The target was the protein component of ribonuclease P from Propionibacteriales.

Target sequence: MLPGPRRLKRPSDFGTTVRRGSRAATPTVVVHVGRSNLQDPPEFTRVGFVVSKKVGNAVTRNRVKRRLRHLASDLASPFVTDVVVRALPAAASEPQRLGDDLRDAWSRAFTKAASC

Starting nanobody (VHH), numbered sequentially along the chain: EVQLLESGGGEVQPGGSLRLSCAASGFTFSSYIMSWYRQAPGKQREWVSTIYDDGTTYYAESVKGRFTISRDNAKNTLYLQMSSLRAEDTAVYYCAKMVKLGGVYGYSIDSWGQGTLVTVKP

The two are predicted to dock like this:
Amino acid sequence: MLPGPRRLKRPSDFGTTVRRGSRAATPTVVVHVGRSNLQDPPEFTRVGFVVSKKVGNAVTRNRVKRRLRHLASDLASPFVTDVVVRALPAAASEPQRLGDDLRDAWSRAFTKAASC
Amino acid sequence: EVQLLESGGGEVQPGGSLRLSCAASGFTFSSYIMSWYRQAPGKQREWVSTIYDDGTTYYAESVKGRFTISRDNAKNTLYLQMSSLRAEDTAVYYCAKMVKLGGVYGYSIDSWGQGTLVTVKP
């Protein structure tokens, strides 16, 4: 579980990262990474998880979110920023892919964000 | 006690080169992700480059292709080789030790050095 201060909680935090961040997608997840030169960077990397109603009912969405939190716990960030991890419907139907997909999207998104 | 001591700063002309060093003590250097940050007068500190404990590197776009981060774990020293320097590179450069906060997948900066000044004369 992410500690409370380390999670993105406010809708405005998610929106900025999605609109201005670097994006990488896989069949099960999309990762958005905030810019490396944020004007007011957080003290530590914060991660928000978005699971839309298209993924399933509330039980399914909470299960997908828990899995993503656990999988993300081993991922390092090369700089301090905000991250949004968005589940696609396949995250529920193909959960066995989540680990590899998240690692791939995370790595590619951070590489793009470093280049911005 | 964690100590990070930067050195190698100075004045150079545009297009010149400098190598910064950061001597580290008080922790197992080889086990930690290390970064360089810089702060120009009147600006916020900005990320420059990161090197992972496994040697993987990342660079801010503004320095990519001109700066090279490296580490020597036997000497507990982090380096930043800077070339093709520009006036916009003028800043105090800081060595930073990154830590993984317990149970989180993100990193934060645990410790900063005192900084070394790099001045690129226009």

All structures and outcomes here were computed, so each verdict reflects a prediction and not a measured affinity.

The first round paired Ile33Met with Tyr105Arg and was predicted to strengthen binding. In CDR1, Met33 rested against target Ala76, which isoleucine had only grazed. In CDR3, Tyr105 had lain against target Val47, Phe49, Ala72 and Ser73, whereas arginine met target Leu2 and Arg6. Methionine's longer reach may have helped, but neither mutation was tested alone. Both entered the baseline.

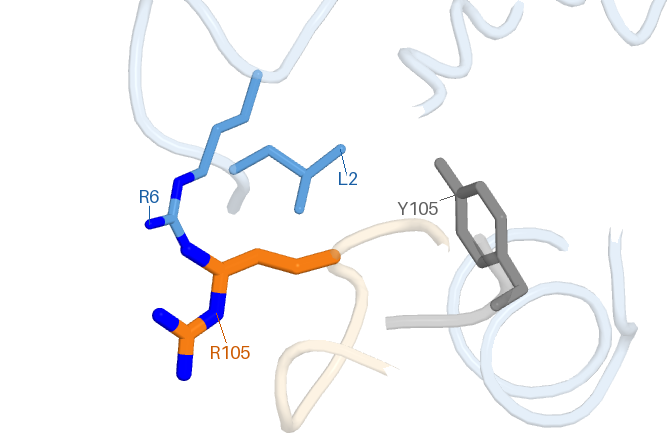
Tyr105Arg, with the old binder laid onto the new pose, shows the old side chain in gray, the new in orange and target Leu2 and Arg6 in blue. The close-ups each come from a single predicted structure, whose polar contacts are dashed; a bond that most other predictions lack is treated as absent in the text.

Ser35Thr with Tyr58Asp was computed to be highly unfavorable and was dropped. Tyr58 had packed against target Pro78, which Ser35 only brushed. The variant could not be placed reliably, though a small charged side chain would plausibly cover proline less well than an aromatic ring.

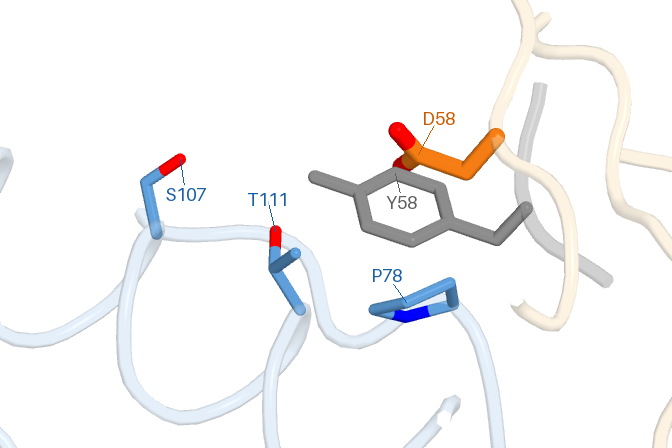
Tyr58Asp is shown with target Pro78, Ser107 and Thr111.

Val104Tyr and Tyr107Thr together outperformed the baseline in silico. Valine had contacted target Arg69; Tyr104 also hydrogen-bonded to it, packed against target Phe49 and paired its backbone with target Val47. Thr107 kept the backbone bond to target Thr45 and exchanged contact with Ala76 for packing and hydrogen bonds at Ser77, where a short hydroxyl-bearing side chain seemed well suited. Binder Tyr52 and Lys100 gained bonds to the target backbone at Ala76 and Asp74, respectively. Both mutations were carried forward.

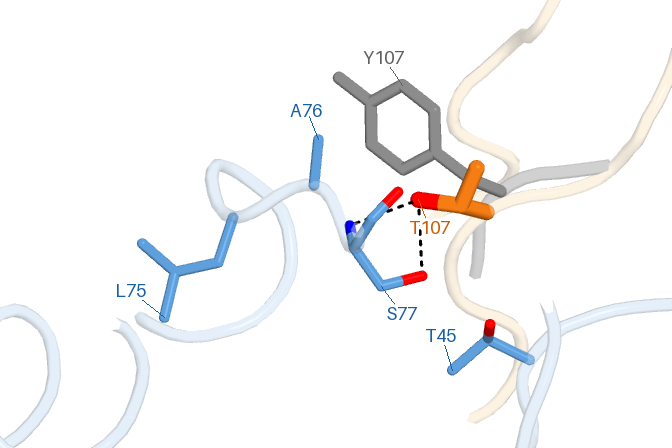
Tyr107Thr is shown with target Thr45, Leu75, Ala76 and Ser77.

Tyr52Leu with Thr107Trp left predicted binding about the same, so the baseline stood. Leu52 lost tyrosine's hold on target Ala76 and Pro78. Trp107 gave up the hydrogen bonds to target Ser77 but bonded to the backbone of Leu75, while binder Met33 gained contact with target Ser77 and Pro78. The gains may have offset the losses.

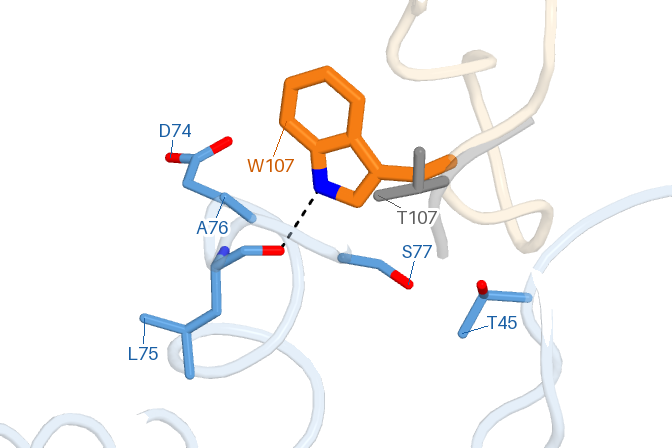
Thr107Trp appears beside target Thr45 and Asp74 through Ser77.

Ser35Asn and Thr107Ser were predicted to weaken binding greatly and were discarded. Asn35 gained a bond to the backbone of target Pro78. Ser107 still bonded to the target backbone at Thr45 and Ser77, but lost the packing and side-chain bond at Ser77. Threonine's methyl group may have mattered, or asparagine may have fitted poorly; these modest contact changes did not explain so large a decline.

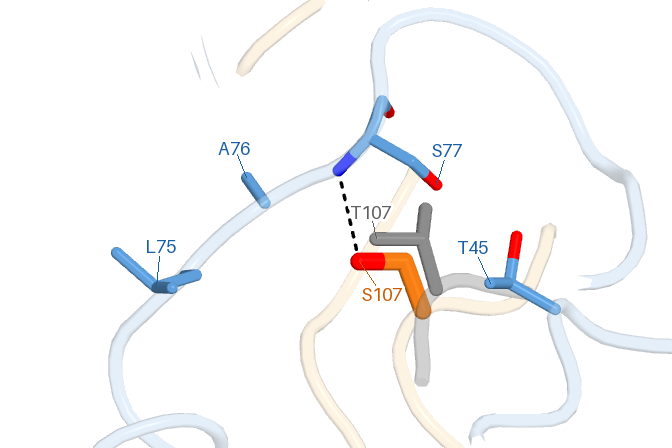
Thr107Ser is drawn with target Thr45, Leu75, Ala76 and Ser77.

The round combining Tyr104Gln and Arg105Ser underperformed in silico. Gln104 touched target Arg6 in place of Val47, Phe49 and Arg69, and position 105 moved from target Phe44 to Ala72 and Trp106. Binder Gly106 switched its backbone partner from target Thr45 to Leu75, suggesting a rearranged loop. Neither mutation was kept.

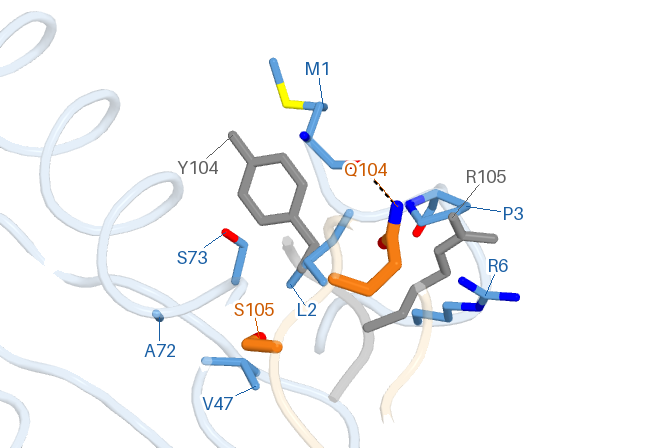
Tyr104Gln and Arg105Ser appear near target Arg6, Val47 and Ala72, with the old binder laid onto the new pose.

Lys100Thr, Gly102Leu, Ser108Lys and Ile109Leu were predicted to destabilize the complex and were set aside. Lys108 formed a salt bridge with target Glu43, but Thr100 lost the bond to target Asp74, Leu109 drew back from target Val80, and Leu102 found no lasting partner. Tyr104 also lost its backbone bond to target Val47. One charge pair apparently could not repay these losses.

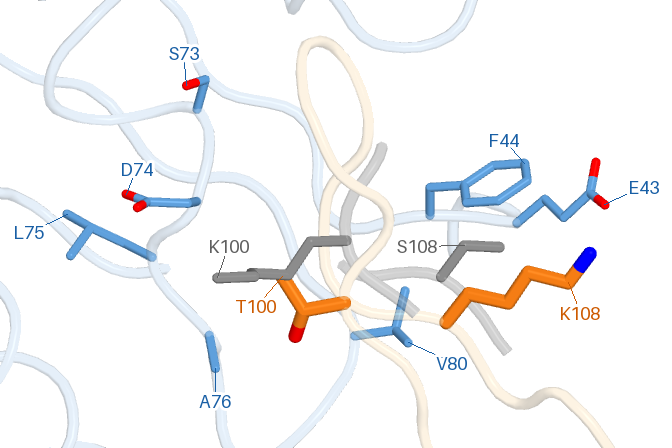
Lys100Thr and Ser108Lys are shown with target Glu43, Phe44, Asp74 and Ala76.

Tyr104Val and Arg105Tyr, which restored two starting residues, were computed to be unfavorable. Tyr105 returned to the target patch around Val47 and Phe49, while Val104 touched only target Arg6. Backbone bonds from positions 104 and 106 to target Val47 and Thr45 disappeared, so covering that patch seemed no substitute for backbone pairing. The baseline was unchanged.

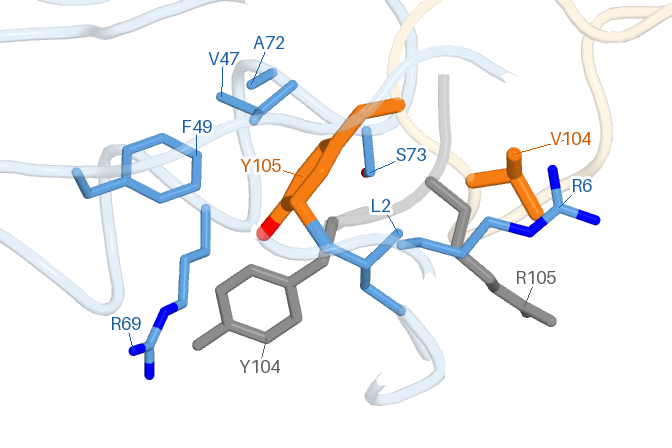
Arg105Tyr and Tyr104Val appear with target Arg6, Val47, Phe49 and Arg69, with the old binder laid onto the new pose.

A round of Thr50Asn, Tyr58Phe, Gly103Phe and Thr107Ser heavily underperformed in silico and was rejected. Thr50 and Tyr58 had held target Pro78, Thr107 had bonded to target Ser77, and Gly103 had skimmed the surface around target Phe49. With no trustworthy model of the complex, the cause remained unresolved.

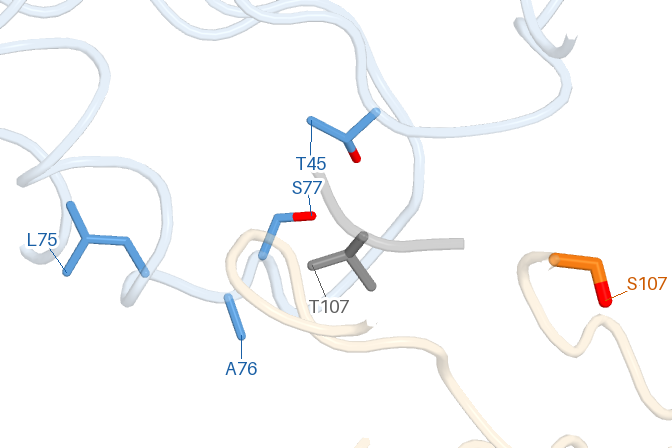
Thr107Ser is shown near target Thr45 and Ser77, with the variant laid onto the earlier pose.

Met33Ile, Tyr52Ser, Tyr104Ile and Thr107Tyr were predicted to weaken binding sharply and were not adopted. Positions 33 and 52 both let go of target Ala76, plausibly through shorter reach. Ile104 still packed against target Phe49 and Arg69 but made no hydrogen bonds, and Tyr107 lacked threonine's bonds to target Ser77. A new salt bridge from Lys100 to target Asp74 apparently did not compensate.

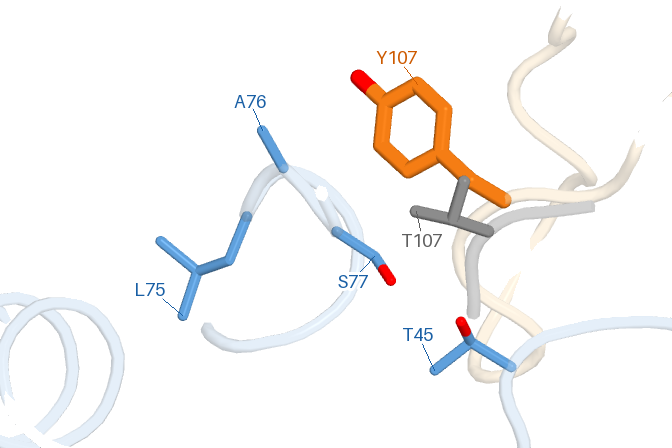
Thr107Tyr is drawn beside target Thr45, Leu75, Ala76 and Ser77.

Thr50Gln, Leu101Ile, Arg105Leu and Ser108Arg were computed to be strongly unfavorable, leaving the baseline in place. They replaced a hydrogen-bonding partner of target Pro78 and three residues lying against target Phe44. Disturbing both sites may have been costly, but the variant's placement was too uncertain to tell.

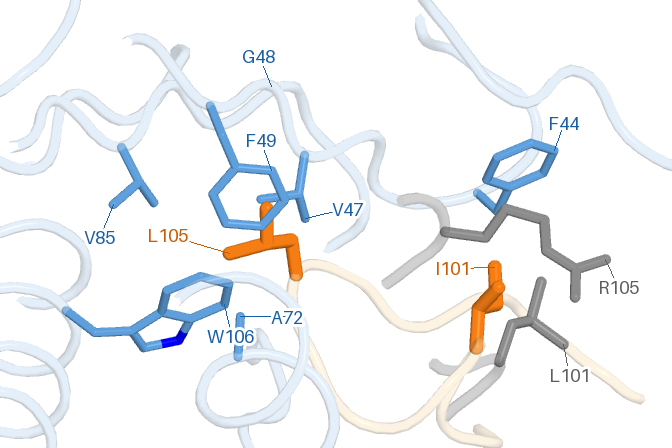
Arg105Leu and Leu101Ile appear with target Phe44, Val47 and Phe49, with the variant laid onto the earlier pose.

Tyr104Ile with Thr107Trp was predicted to destabilize the complex and was dropped. Ile104 held no consistent contact, and Trp107 again bonded to target Leu75 instead of Ser77. Since Trp107 had been tolerated alongside Leu52, losing Tyr104 was the likelier cause.

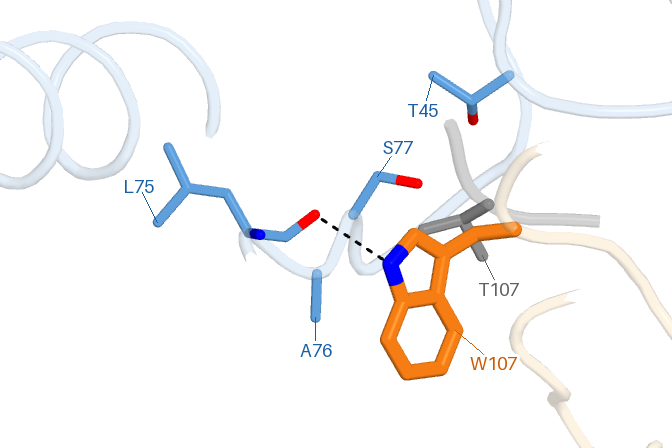
Thr107Trp is shown with target Thr45, Leu75, Ala76 and Ser77.

Tyr52Glu, Tyr58Gly, Arg105Lys and Gly106Leu underperformed in silico by a wide margin and were discarded. They removed both rings that had covered target Pro78 and altered the loop beside target Phe44 and Thr45. Lost aromatic packing was a plausible cause, although no dependable binding geometry emerged.

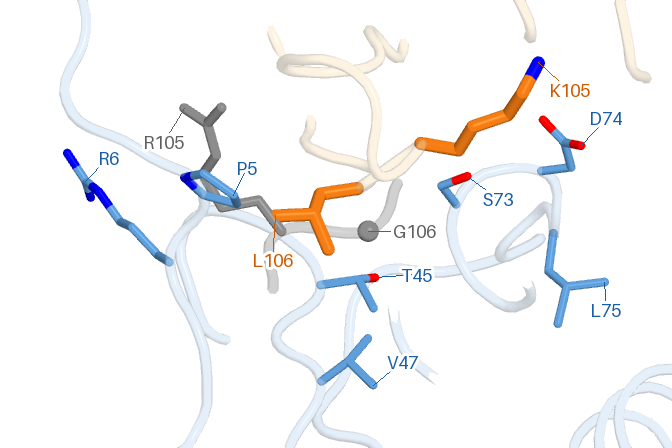
Gly106Leu and Arg105Lys are drawn with target Arg6, Thr45, Val47 and Leu75.

Tyr59Phe and Gly106Tyr were predicted to weaken binding and were not retained. Position 59 only brushed target Ala114 either way. Tyr106 kept the backbone bond to target Thr45 and added packing on Val47, Ala72 and Ser73, but Tyr104 lost its bond to target Val47. The added ring may have displaced the neighboring backbone.

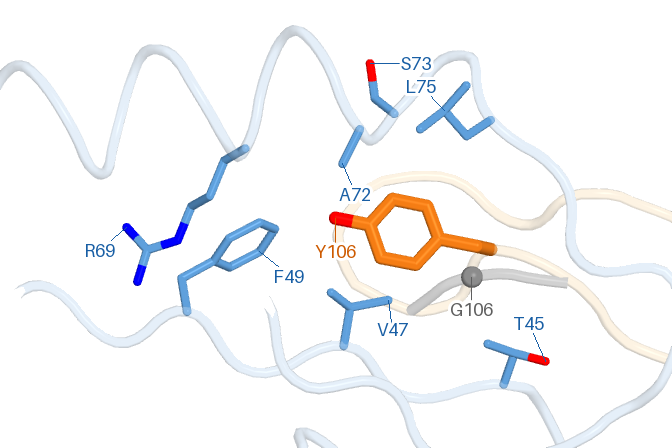
Gly106Tyr appears among target Thr45, Val47, Ala72 and Ser73.

Tyr104Ala with Arg105Tyr was computed to be unfavorable, and the baseline stayed. Ala104 retained only the contact with target Phe49. Tyr105 bonded to the target backbone at Arg6 and Arg7 and packed broadly, yet Gly106 lost its bond to target Thr45. Again, extra side-chain contacts seemed not to replace backbone pairing.

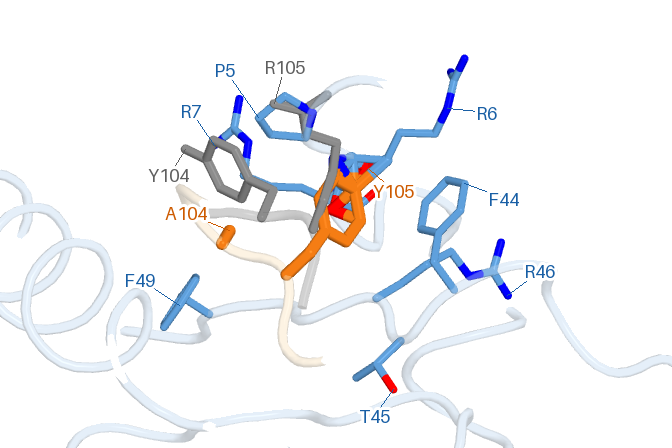
Arg105Tyr and Tyr104Ala are shown with target Arg6, Arg7, Phe44 and Phe49.

Gly102Pro and Thr107Ser underperformed in silico and were left out. This time Ser107 preserved the bonds and packing at target Ser77. Pro102 had no stable contact, while Tyr104 lost its bond to target Val47 and framework Trp47 left target Pro78. Proline may have restricted the loop, though its effect was not isolated.

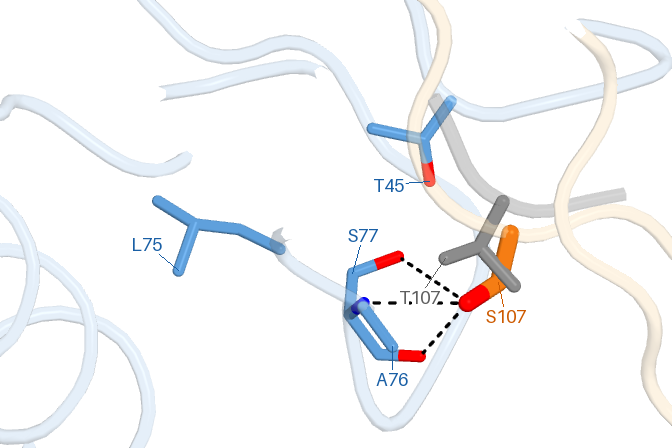
Thr107Ser appears with target Thr45, Leu75, Ala76 and Ser77.

Ser35Phe with Tyr104Trp was predicted to destabilize the complex severely and was rejected. Trp104 kept the backbone bond to target Val47 but left Phe49 and Arg69 for Arg6. Phe35, despite its bulk, scarcely reached target Pro78 and Phe79, and may instead have crowded the binder's own residues.

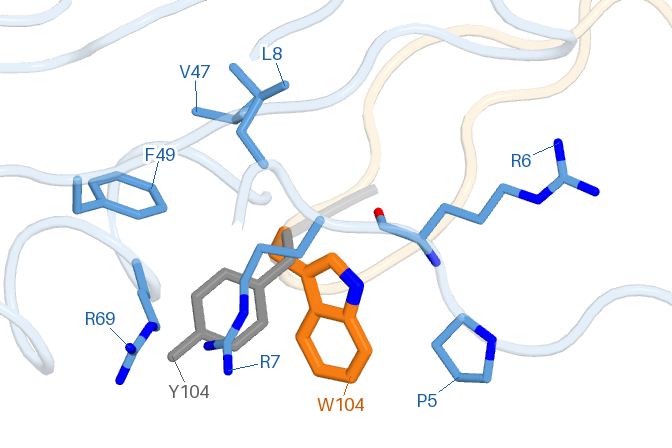
Tyr104Trp is drawn with target Arg6, Val47, Phe49 and Arg69.

Tyr52Phe, Tyr59Met, Gly102Arg and Ser108Ala were predicted to stabilize the complex, and all four joined the baseline. Phe52 kept the packing on target Ala76 and Pro78 without tyrosine's hydrogen bond, suggesting that the ring sufficed. Ala108 still met target Phe44, Met59 only grazed target Ala114, and Arg102 had no persistent partner. Binder Lys64 and Lys100 lost bonds to target Ser115 and Asp74, so the contacts did not explain the gain.

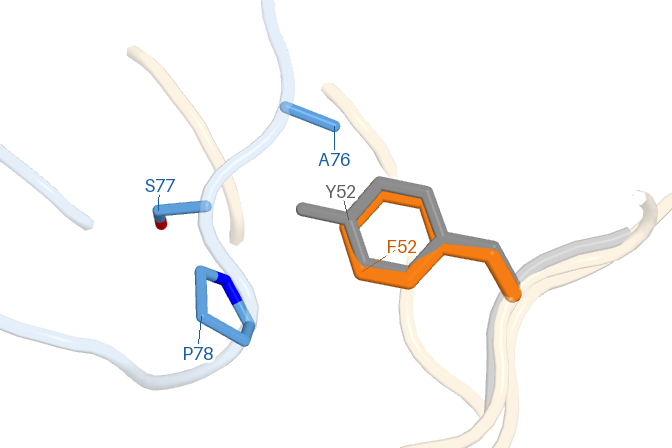
Tyr52Phe is shown with target Ala76, Ser77 and Pro78.

That round gave the best design overall, which far outperformed the start in silico, with an interface modelled at moderate confidence. It carried Ile33Met, Tyr52Phe, Tyr59Met, Gly102Arg, Val104Tyr, Tyr105Arg, Tyr107Thr and Ser108Ala.

Final sequence: EVQLLESGGGEVQPGGSLRLSCAASGFTFSSYMMSWYRQAPGKQREWVSTIFDDGTTYMAESVKGRFTISRDNAKNTLYLQMSSLRAEDTAVYYCAKMVKLRGYRGTAIDSWGQGTLVTVKP

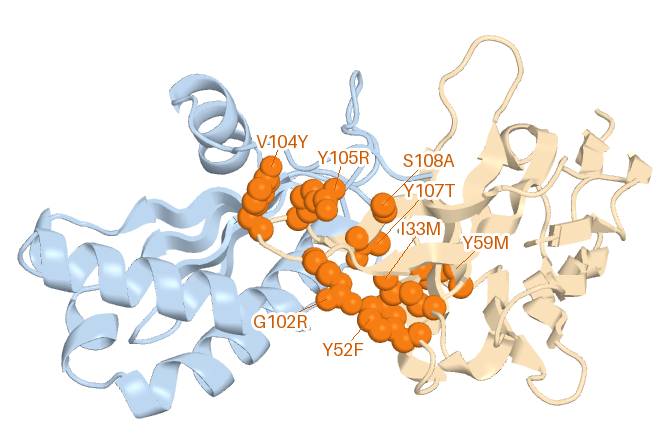
The whole final complex shows the target in pale blue and the binder in pale orange, with side chains that differ from the start as orange spheres.

The predictions favored a binder that covered target Ala76 through Pro78 with Met33, a hydrogen-bonding Thr50 and aromatic rings at 52 and 58, although leucine at 52 was tolerated alongside Trp107. In CDR3 they favored Gly106 and Thr107 pairing with the backbone of target Thr45, Thr107 also bonding to target Ser77, and Lys100 lying along target Ser73 through Ala76. Binder Leu101, Arg105 and a small residue at 108 surrounded target Phe44. Framework Trp47 and Glu61 contacted target Ala114 but were never varied.

Tyrosine was the preferred residue at 104, although its final contacts were target Arg6 and Arg7, so its earlier bond to Val47 was evidently not essential. The predictions argued against replacing Ser35, Thr50, Tyr58 or Tyr104, adding bulk at 106, or placing proline at 102. Because every round combined mutations, each of these preferences remained an inference.